Editing a nanobody against a YkgJ family cysteine cluster protein

The starting design was a nanobody of 116 residues, modelled with all three CDR loops and part of its framework against a YkgJ family cysteine cluster protein from Armatimonas sp. All structures and binding effects described here were computed, not measured. Residues are numbered sequentially along each chain, without an antibody numbering scheme.

Target sequence: MAEPLRIIGETTEPQQSWTRFLERRSALEAEMLLEVCNGCDHCGTRCMAGFGVTQPEWEAVQAFLAEQPVTELERIEAQEKEVAWPGADEFDARVRYCRFRDMEKNRCSIYPVRPTICRLFGHTQWLPCPIEAVSSYPDSAATLWNAYRTEKRKPWEEWQEEENNGYMSNA

Starting design: EVQLVESGGGLVQAGGSLRLFCAASGFNFGIHIMAWLRQAPGKRREWVALIYMFGDADYADSVKDRFTISRDNAKNTVSLQMNSLKPEDTAIYFCARIDLLEDPLWGQGTQVTVSS

The two are predicted to dock like this:
């Protein structure tokens, strides 16, 4: 059995689940050796769509975006994120990059507030550094990933739709 | 040794259904994007569906709402449920491993023939 035991919070109310996740995340992140990245912010080179984020992560991103110049937000939003698959442009194959990937700079435009999943690349045995900048890494984030994968997560677009419809929590 | 082996192809009447399977071995399946492509006679290969590592999926417009891609990370398999099949779906279907930094890997393909 490779997964950790299921935590009681998976069967409890959503508020309790978030509280338990935040406690686990904070403790597990303190064990990560983030200095091996040495200030690198190039994870955005391979940043793709197809993942969900938790509600607190969505809220942190919204707060960060509120502090950014409107012209930068518009520049990033206007960029086409669905592109021909690299190395396969002779096929009609397309992949979708993350909505916050700066397609001109090949960087994450929300790097300081990256969701947990984005912080794990290069710090677990199962999620190698996307640009191979970290060649040696203790597997200190594996339990964080196992806990995080059980949390309720939704794509960026789904959180935005809920916010527009007034369904998101105001807490 | 890295391998992708497709199965489940065959002959089916228009309106029918087929389920394709792809068995993967020799790599860490659970962290890769997997896809189905197809090649009809005389045409270029085209993208059909892909599934991101965490289960989100995208579909080509021509198969949207008729095809469903899914994956089973415990069995290292990806599958394609094809419903409401049309003669224009006739093709060799290829399973592929997609990576944004490496060239695609795909198998030998499985033939799907949809008769009128």

In CDR1, Ile31 lay against the target's Trp126, Leu127 and Pro128. In CDR2, Tyr52 covered target residues Met48 to Gly50 and hydrogen-bonded to the backbone of target Arg96, while Phe54 met the target's Phe51 and Ile117. CDR3 reached target Arg46, Met48, Trp85 and Pro86, and the framework rested on target Phe91 and Ala93. Salt bridges joined binder Asp58 to target Arg96 and binder Asp99 to target Arg46. Each mutant was compared with the parent sequence, meaning the best design up to that point.

The first mutant, Tyr52Leu with Leu101Phe, was predicted to bind far more weakly. It could not be placed reliably on the target, so its contacts were unknown. Leucine lacks the ring and hydroxyl with which Tyr52 could both cover the target's Met48 loop and reach the Arg96 backbone. The bulkier Phe101, replacing a CDR3 leucine that lay on target Arg46, may also have contributed.

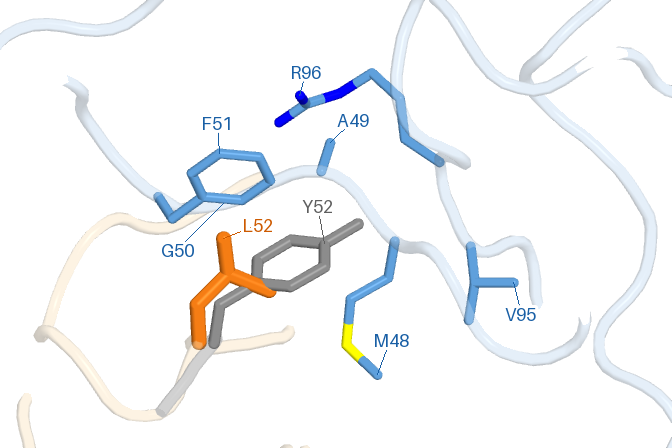
Tyr52Leu laid onto the earlier pose near target Met48, Gly50 and Arg96, with the old side chain gray, the new one orange and target residues blue. Dashes in these pictures mark polar contacts in a single prediction; only those that persist from model to model count as bonds in the text.

Ile31Tyr with Ile98Phe left predicted affinity about the same. Tyr31 kept target Pro128 but exchanged Trp126 and Leu127 for Arg46 and Pro130. In CDR3, Phe98 kept target Trp85 and added Pro86 and Val95. Binder Ala35 also reached that tryptophan, while Leu101 left target Arg46. The larger rings evidently fitted without a net advantage, and the parent sequence was kept.

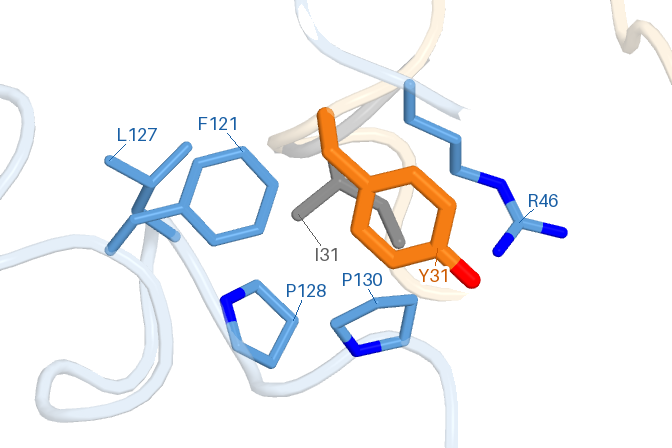
Ile31Tyr near target Arg46, Leu127, Pro128 and Pro130, with the old binder laid onto the new pose.

Ile33Tyr with Asp58Leu was predicted to diminish binding, and no dependable pose emerged. Tyrosine may have been too large where Ile33 of CDR1 met target Met48, and leucine could not replace the salt bridge from Asp58 to target Arg96. The two effects could not be separated.

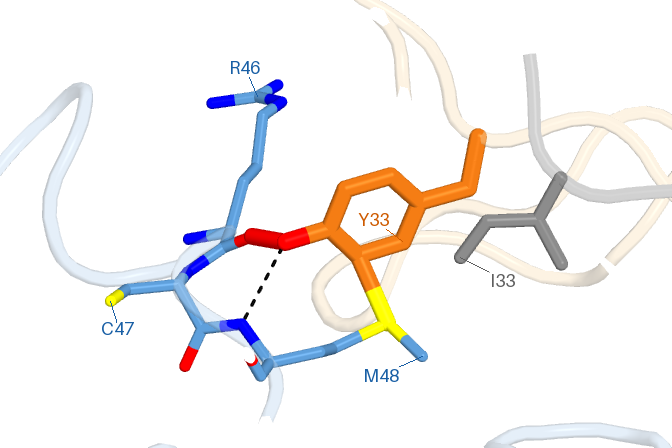
Ile33Tyr beside target Arg46, Cys47 and Met48.

With Asn28Lys and Met53Pro, predicted affinity rose. Asn28 in CDR1 had only grazed target Trp126, whereas the longer, positively charged lysine lay against target Pro128 and formed a salt bridge with Glu132. In CDR2, Met53 had scarcely reached target Leu127, but Pro53 sat against Met48. Binder Ile31 gained target Pro130, and Leu101 lost target Arg46. Both edits plausibly made better use of marginal positions, and the mutant became the parent sequence.

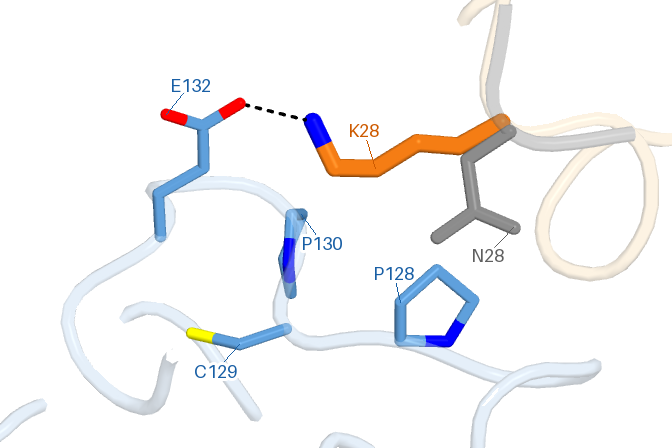
Asn28Lys near target Pro128 and Glu132, with the old binder laid onto the new pose.

The reversion Lys28Asn, combined with Ile98Leu, was predicted to diminish binding sharply. The salt bridge to target Glu132 disappeared, and Asn28 found no lasting partner. Leu98 still met target Trp85, but the binder shifted, separating its Ile31 from target Pro130 and its Leu50 from Trp85. This was consistent with a useful role for the lysine, although Leu98 could have shared in the loss.

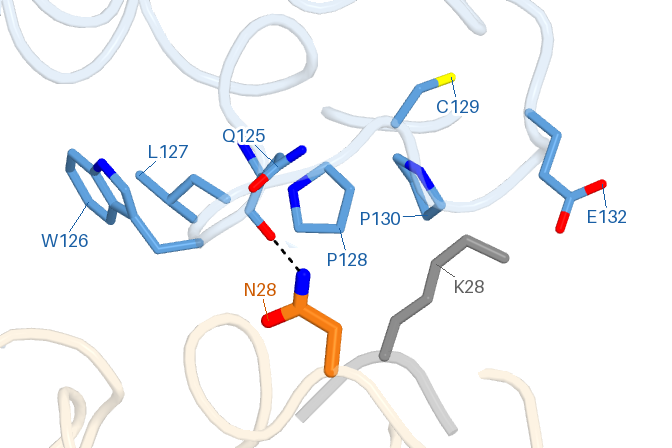
Lys28Asn near target Trp126, Pro128 and Glu132.

Ile33Leu with Leu100Phe was predicted to bind about as tightly as the parent sequence, which was retained. Leu33 met target Met48 and Val95, as the equally sized isoleucine had. Phe100 in CDR3 kept target Met48, Pro86 and Tyr97 and traded Thr45 for Val95. Binder Leu101 picked up target Thr45, while Trp106 lost target Phe91. The hydrophobic contacts seemed mostly to have been redistributed.

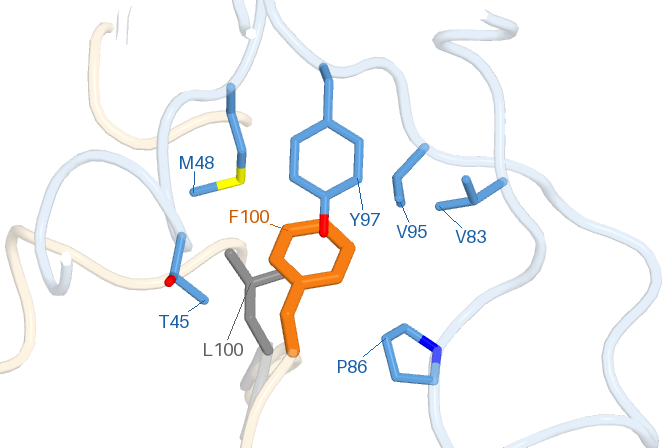
Leu100Phe among target Thr45, Met48, Pro86, Val95 and Tyr97.

Predicted affinity fell steeply with Tyr52Glu and Phe54Trp, and the complex could not be modelled with confidence. Glutamate put a charge where the tyrosine ring had lain across the target's Met48 loop. Phe54 had occupied a hydrophobic patch of target Phe51, Ile117, Phe121 and Leu127, which may not have had room for tryptophan.

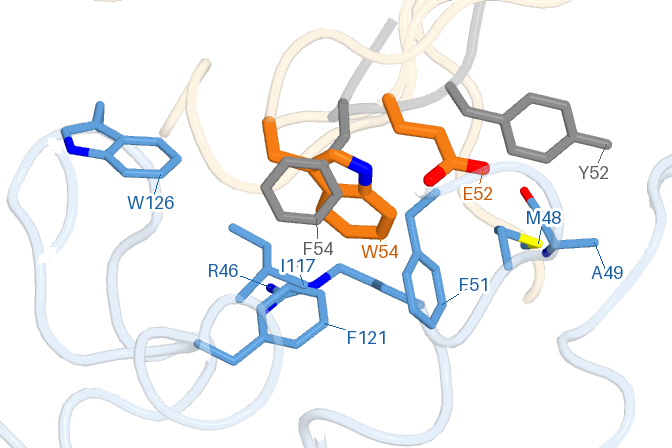
Phe54Trp and Tyr52Glu near target Met48, Phe51, Ile117 and Phe121.

The mutant carrying Gly30Ile and Ile98Leu was predicted to bind more weakly. Ile30 gave CDR1 a firmer contact with target Trp126 than glycine had, and Leu98 stayed on target Trp85. However, binder Leu50 lost that tryptophan, and Tyr52 lost target Ala49 and Gly50. Leu50 had now come away in both Leu98 mutants, suggesting that branching at position 98 affected its neighbours.

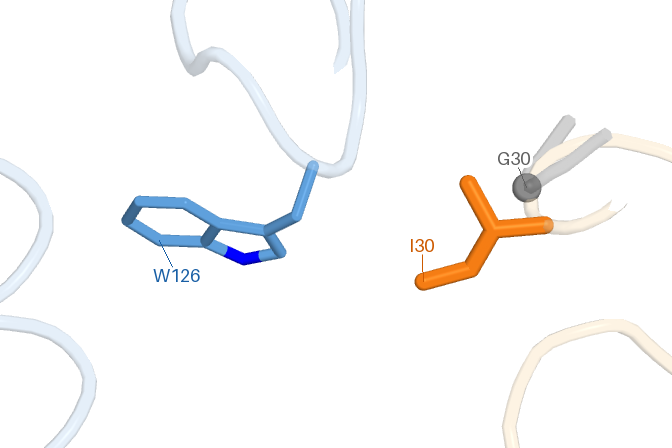
Gly30Ile beside target Trp126.

Tyr52Leu with Leu100Met was predicted to diminish binding greatly. The binder's placement was uncertain. Methionine was a fairly conservative replacement for a leucine lying against target Thr45, Met48, Pro86 and Tyr97, so the likelier cause was again the loss of Tyr52 and its hydrogen bond.

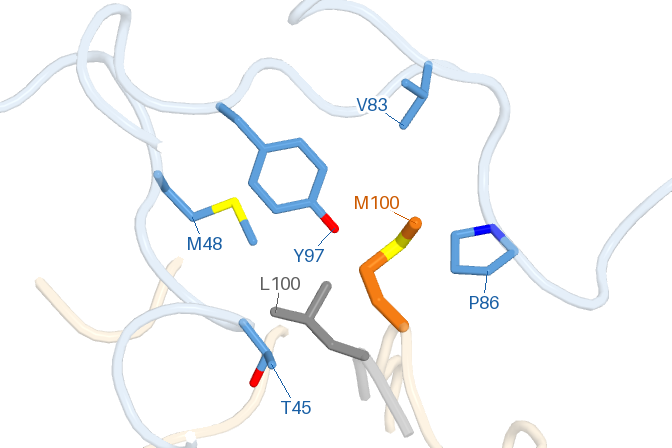
Leu100Met among target Thr45, Met48, Pro86 and Tyr97.

A mutant combining Ile31Met, Tyr52Phe and Phe54Ile was predicted to bind much more weakly, and it yielded no trustworthy pose. Phe52 kept the ring but lacked the hydroxyl that presumably bonded to the backbone of target Arg96. Ile54 removed an aromatic ring from beside target Phe51 and Phe121, and Met31 put a more flexible chain by target Pro128. Any of these could have mattered.

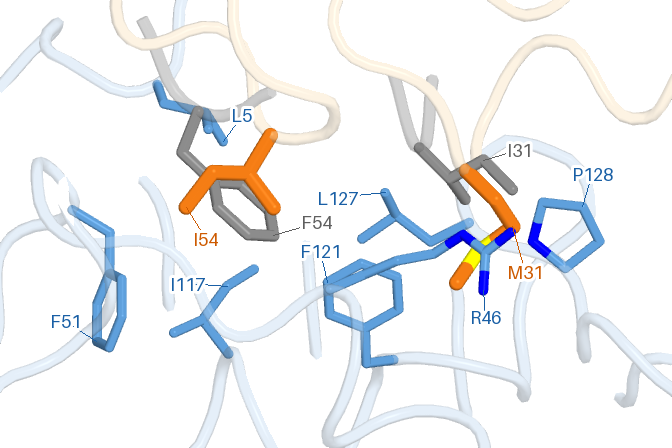
Ile31Met and Phe54Ile near target Phe51, Ile117, Phe121, Leu127 and Pro128.

For Gly30Met, Tyr52Glu and Leu100Tyr together, predicted affinity fell a long way. No convincing arrangement of the chains was found. Met30 added bulk near target Trp126, and Tyr100 brought a polar ring to the site by target Met48 and Pro86. The replacement of Tyr52, shared with earlier mutants that behaved alike, was the most economical explanation.

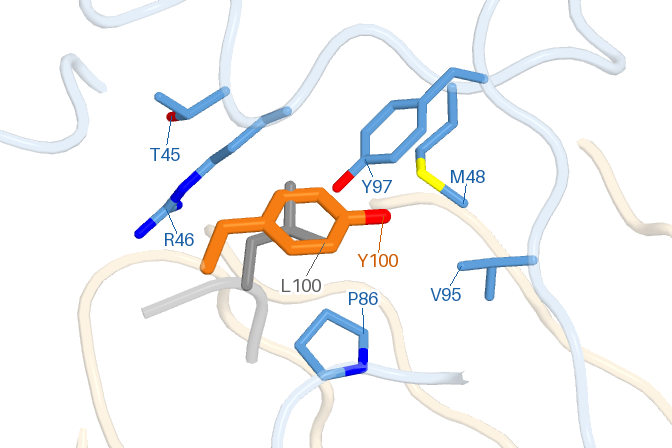
Leu100Tyr among target Met48, Pro86, Val95 and Tyr97.

Ile31Val with Phe54Pro was predicted to diminish binding severely. Val31 kept target Pro128 and Pro130 but no longer reached Leu127. Pro54 kept target Phe51 and Ile117 but lost Phe121 and Leu127. Shortening both side chains thus uncovered part of the hydrophobic patch, which probably accounted for the loss, though proline may also have strained CDR2.

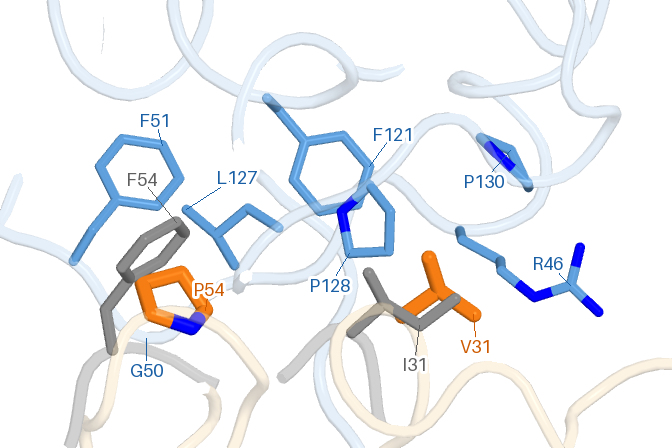
Ile31Val and Phe54Pro near target Phe51, Phe121, Leu127, Pro128 and Pro130.

With Leu50Trp and Leu100Tyr, predicted affinity fell. Trp50 in CDR2 kept target Trp85 and extended to Ala93 and Arg94. Tyr100 held target Pro86 and Tyr97 but gave up Thr45 and Met48. Since phenylalanine had been accommodated at position 100, ring size alone was an unlikely cause. The added hydroxyl or the bulk of Trp50 may have been responsible.

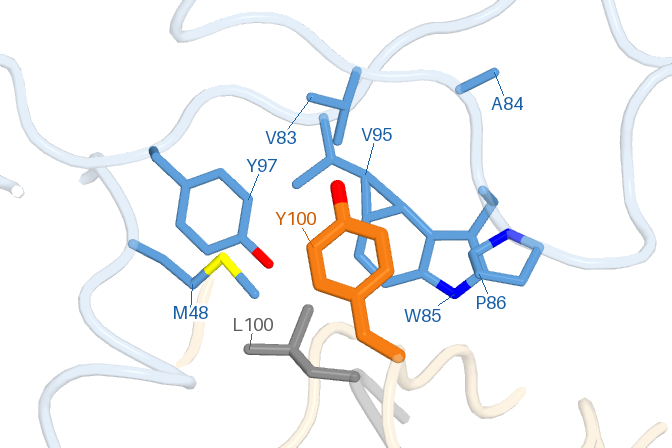
Leu100Tyr near target Met48, Trp85, Pro86 and Tyr97.

Asp56Gly with Ile98Val was predicted to boost binding. Asp56 in CDR2 had touched target Gly50 and formed a salt bridge with Arg96. Glycine gave up that bridge but made a backbone-to-backbone hydrogen bond with target Gly50, perhaps because it let the loops approach more closely. Val98 remained on target Trp85, and binder Lys28 gained a hydrogen bond to the backbone of target Cys129. Both edits passed into the parent sequence.

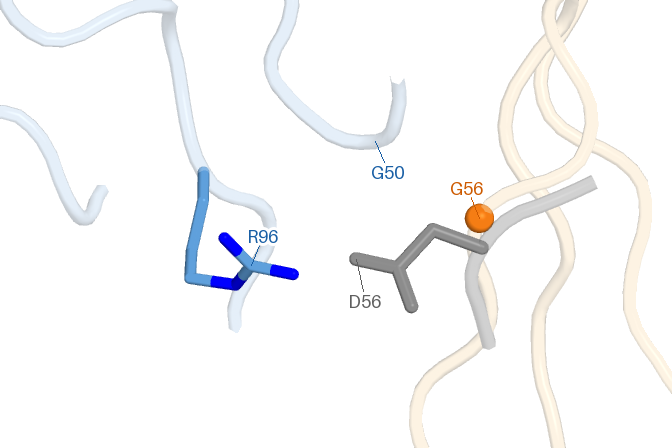
Asp56Gly near target Gly50 and Arg96.

Gly55Phe, Gly56Ala and Asp58Ser together produced little change in predicted affinity and were not adopted. Phe55 only brushed target Arg6, Ile8 and Gly50. Ala56 rested on target Gly50 without the backbone hydrogen bond, and Ser58 lost the salt bridge to target Arg96, barely reaching Leu5. Binder Tyr52 lost its packing against target Arg96, while Lys28 exchanged its hydrogen bond for packing on target Cys129 and Pro130. The contacts did not explain why these losses cost so little, but the Asp58 bridge appeared dispensable in this setting.

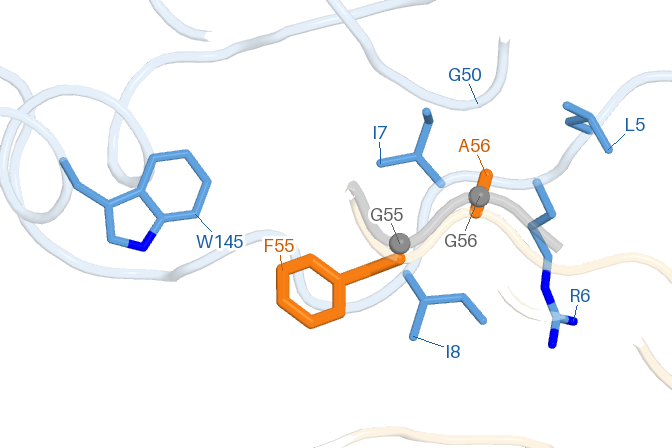
Gly56Ala and Gly55Phe near target Arg6, Ile8 and Gly50.

Val98Ile with Asp103Gln was predicted to leave binding essentially unchanged, so the parent sequence stood. Isoleucine met target Trp85 as valine had, and position 103 of CDR3 still only skimmed target Pro86 and Gly87. Binder Leu100 lost target Pro86. The apparent equivalence of valine and isoleucine suggested that the earlier gain had owed more to Gly56.

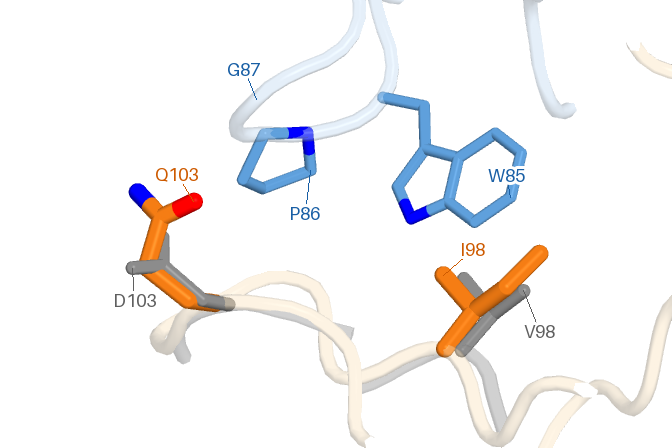
Val98Ile and Asp103Gln beside target Trp85, Pro86 and Gly87.

The mutant with Tyr52Trp and Asp58Thr was predicted to bind far more weakly, and its position on the target remained unresolved. Threonine could not form the salt bridge to target Arg96, but serine had been tolerated there. The more probable cause was tryptophan, which is aromatic but broader than tyrosine and places its hydrogen-bond donor differently.

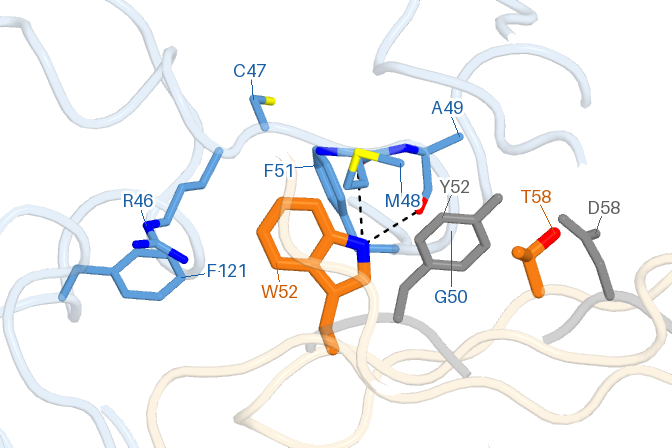
Tyr52Trp and Asp58Thr, shown with target Met48, Ala49, Gly50 and Phe51.

His32Tyr, Leu100Val and Asp103Asn together were predicted to boost binding. Neither residue at CDR1 position 32 made a persistent contact with the target. Val100 kept target Met48 and Tyr97 but lost Pro86, and Asn103 stayed at the fringe of target Pro86 and Gly87. The contacts offered no explanation for the gain, although a change in loop shape or the removal of a negative charge might have helped. All three edits were carried forward.

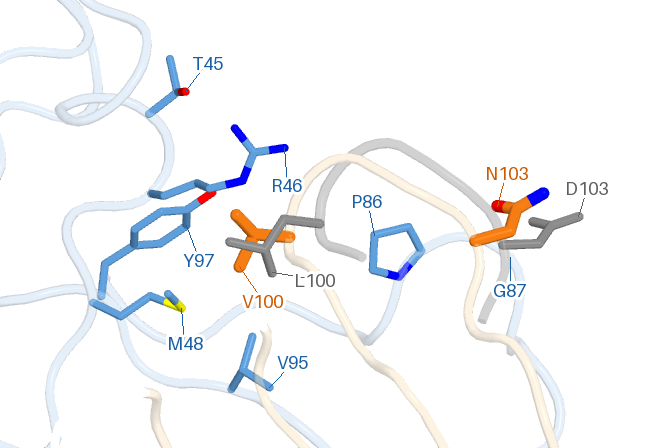
Leu100Val and Asp103Asn near target Met48, Pro86, Gly87 and Tyr97.

That mutant was the best design overall. It carried Asn28Lys, His32Tyr, Met53Pro, Asp56Gly, Ile98Val, Leu100Val and Asp103Asn, and was predicted to bind much more tightly than the starting design, with moderate confidence in the modelled interface.

Final design: EVQLVESGGGLVQAGGSLRLFCAASGFKFGIYIMAWLRQAPGKRREWVALIYPFGGADYADSVKDRFTISRDNAKNTVSLQMNSLKPEDTAIYFCARVDVLENPLWGQGTQVTVSS

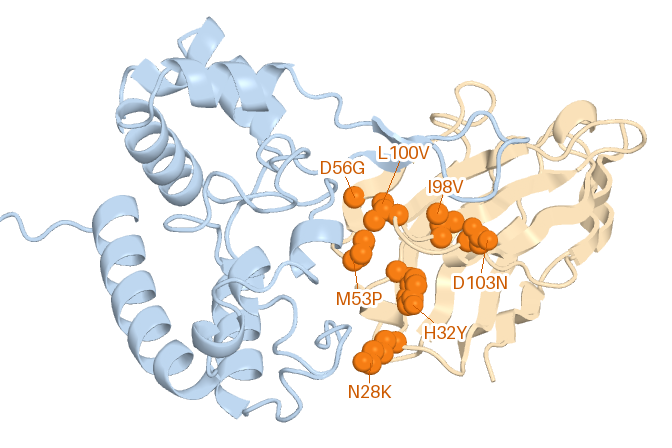
The final complex, with the target pale blue, the binder pale orange and side chains that differ from the start shown as orange spheres.

The predictions favored a binder built around two aromatic residues of CDR2: Tyr52, lying across target Met48 to Gly50 and hydrogen-bonded to the Arg96 backbone, and Phe54, covering target Phe51, Ile117, Phe121 and Leu127. Every mutant that replaced either was predicted to bind far more weakly, though each also carried other edits. Around this pair, the predictions favored lysine at binder position 28 opposite target Glu132, a hydrophobic side chain at 31 long enough to reach target Leu127, proline at 53 by target Met48, and glycine at 56 against target Gly50.

In CDR3, valine or isoleucine suited position 98 on target Trp85, and a nonpolar side chain suited position 100 by target Met48 and Tyr97. The salt bridge from Asp99 to target Arg46 and the framework contacts with target Trp85, Phe91 and Ala93 were present in the final design, but those binder residues were never edited. The changes to avoid, as far as combined edits could show, were replacements of Tyr52 or Phe54, loss of Lys28, leucine at 98, tyrosine at 33 or 100, and added bulk at 30 or 50.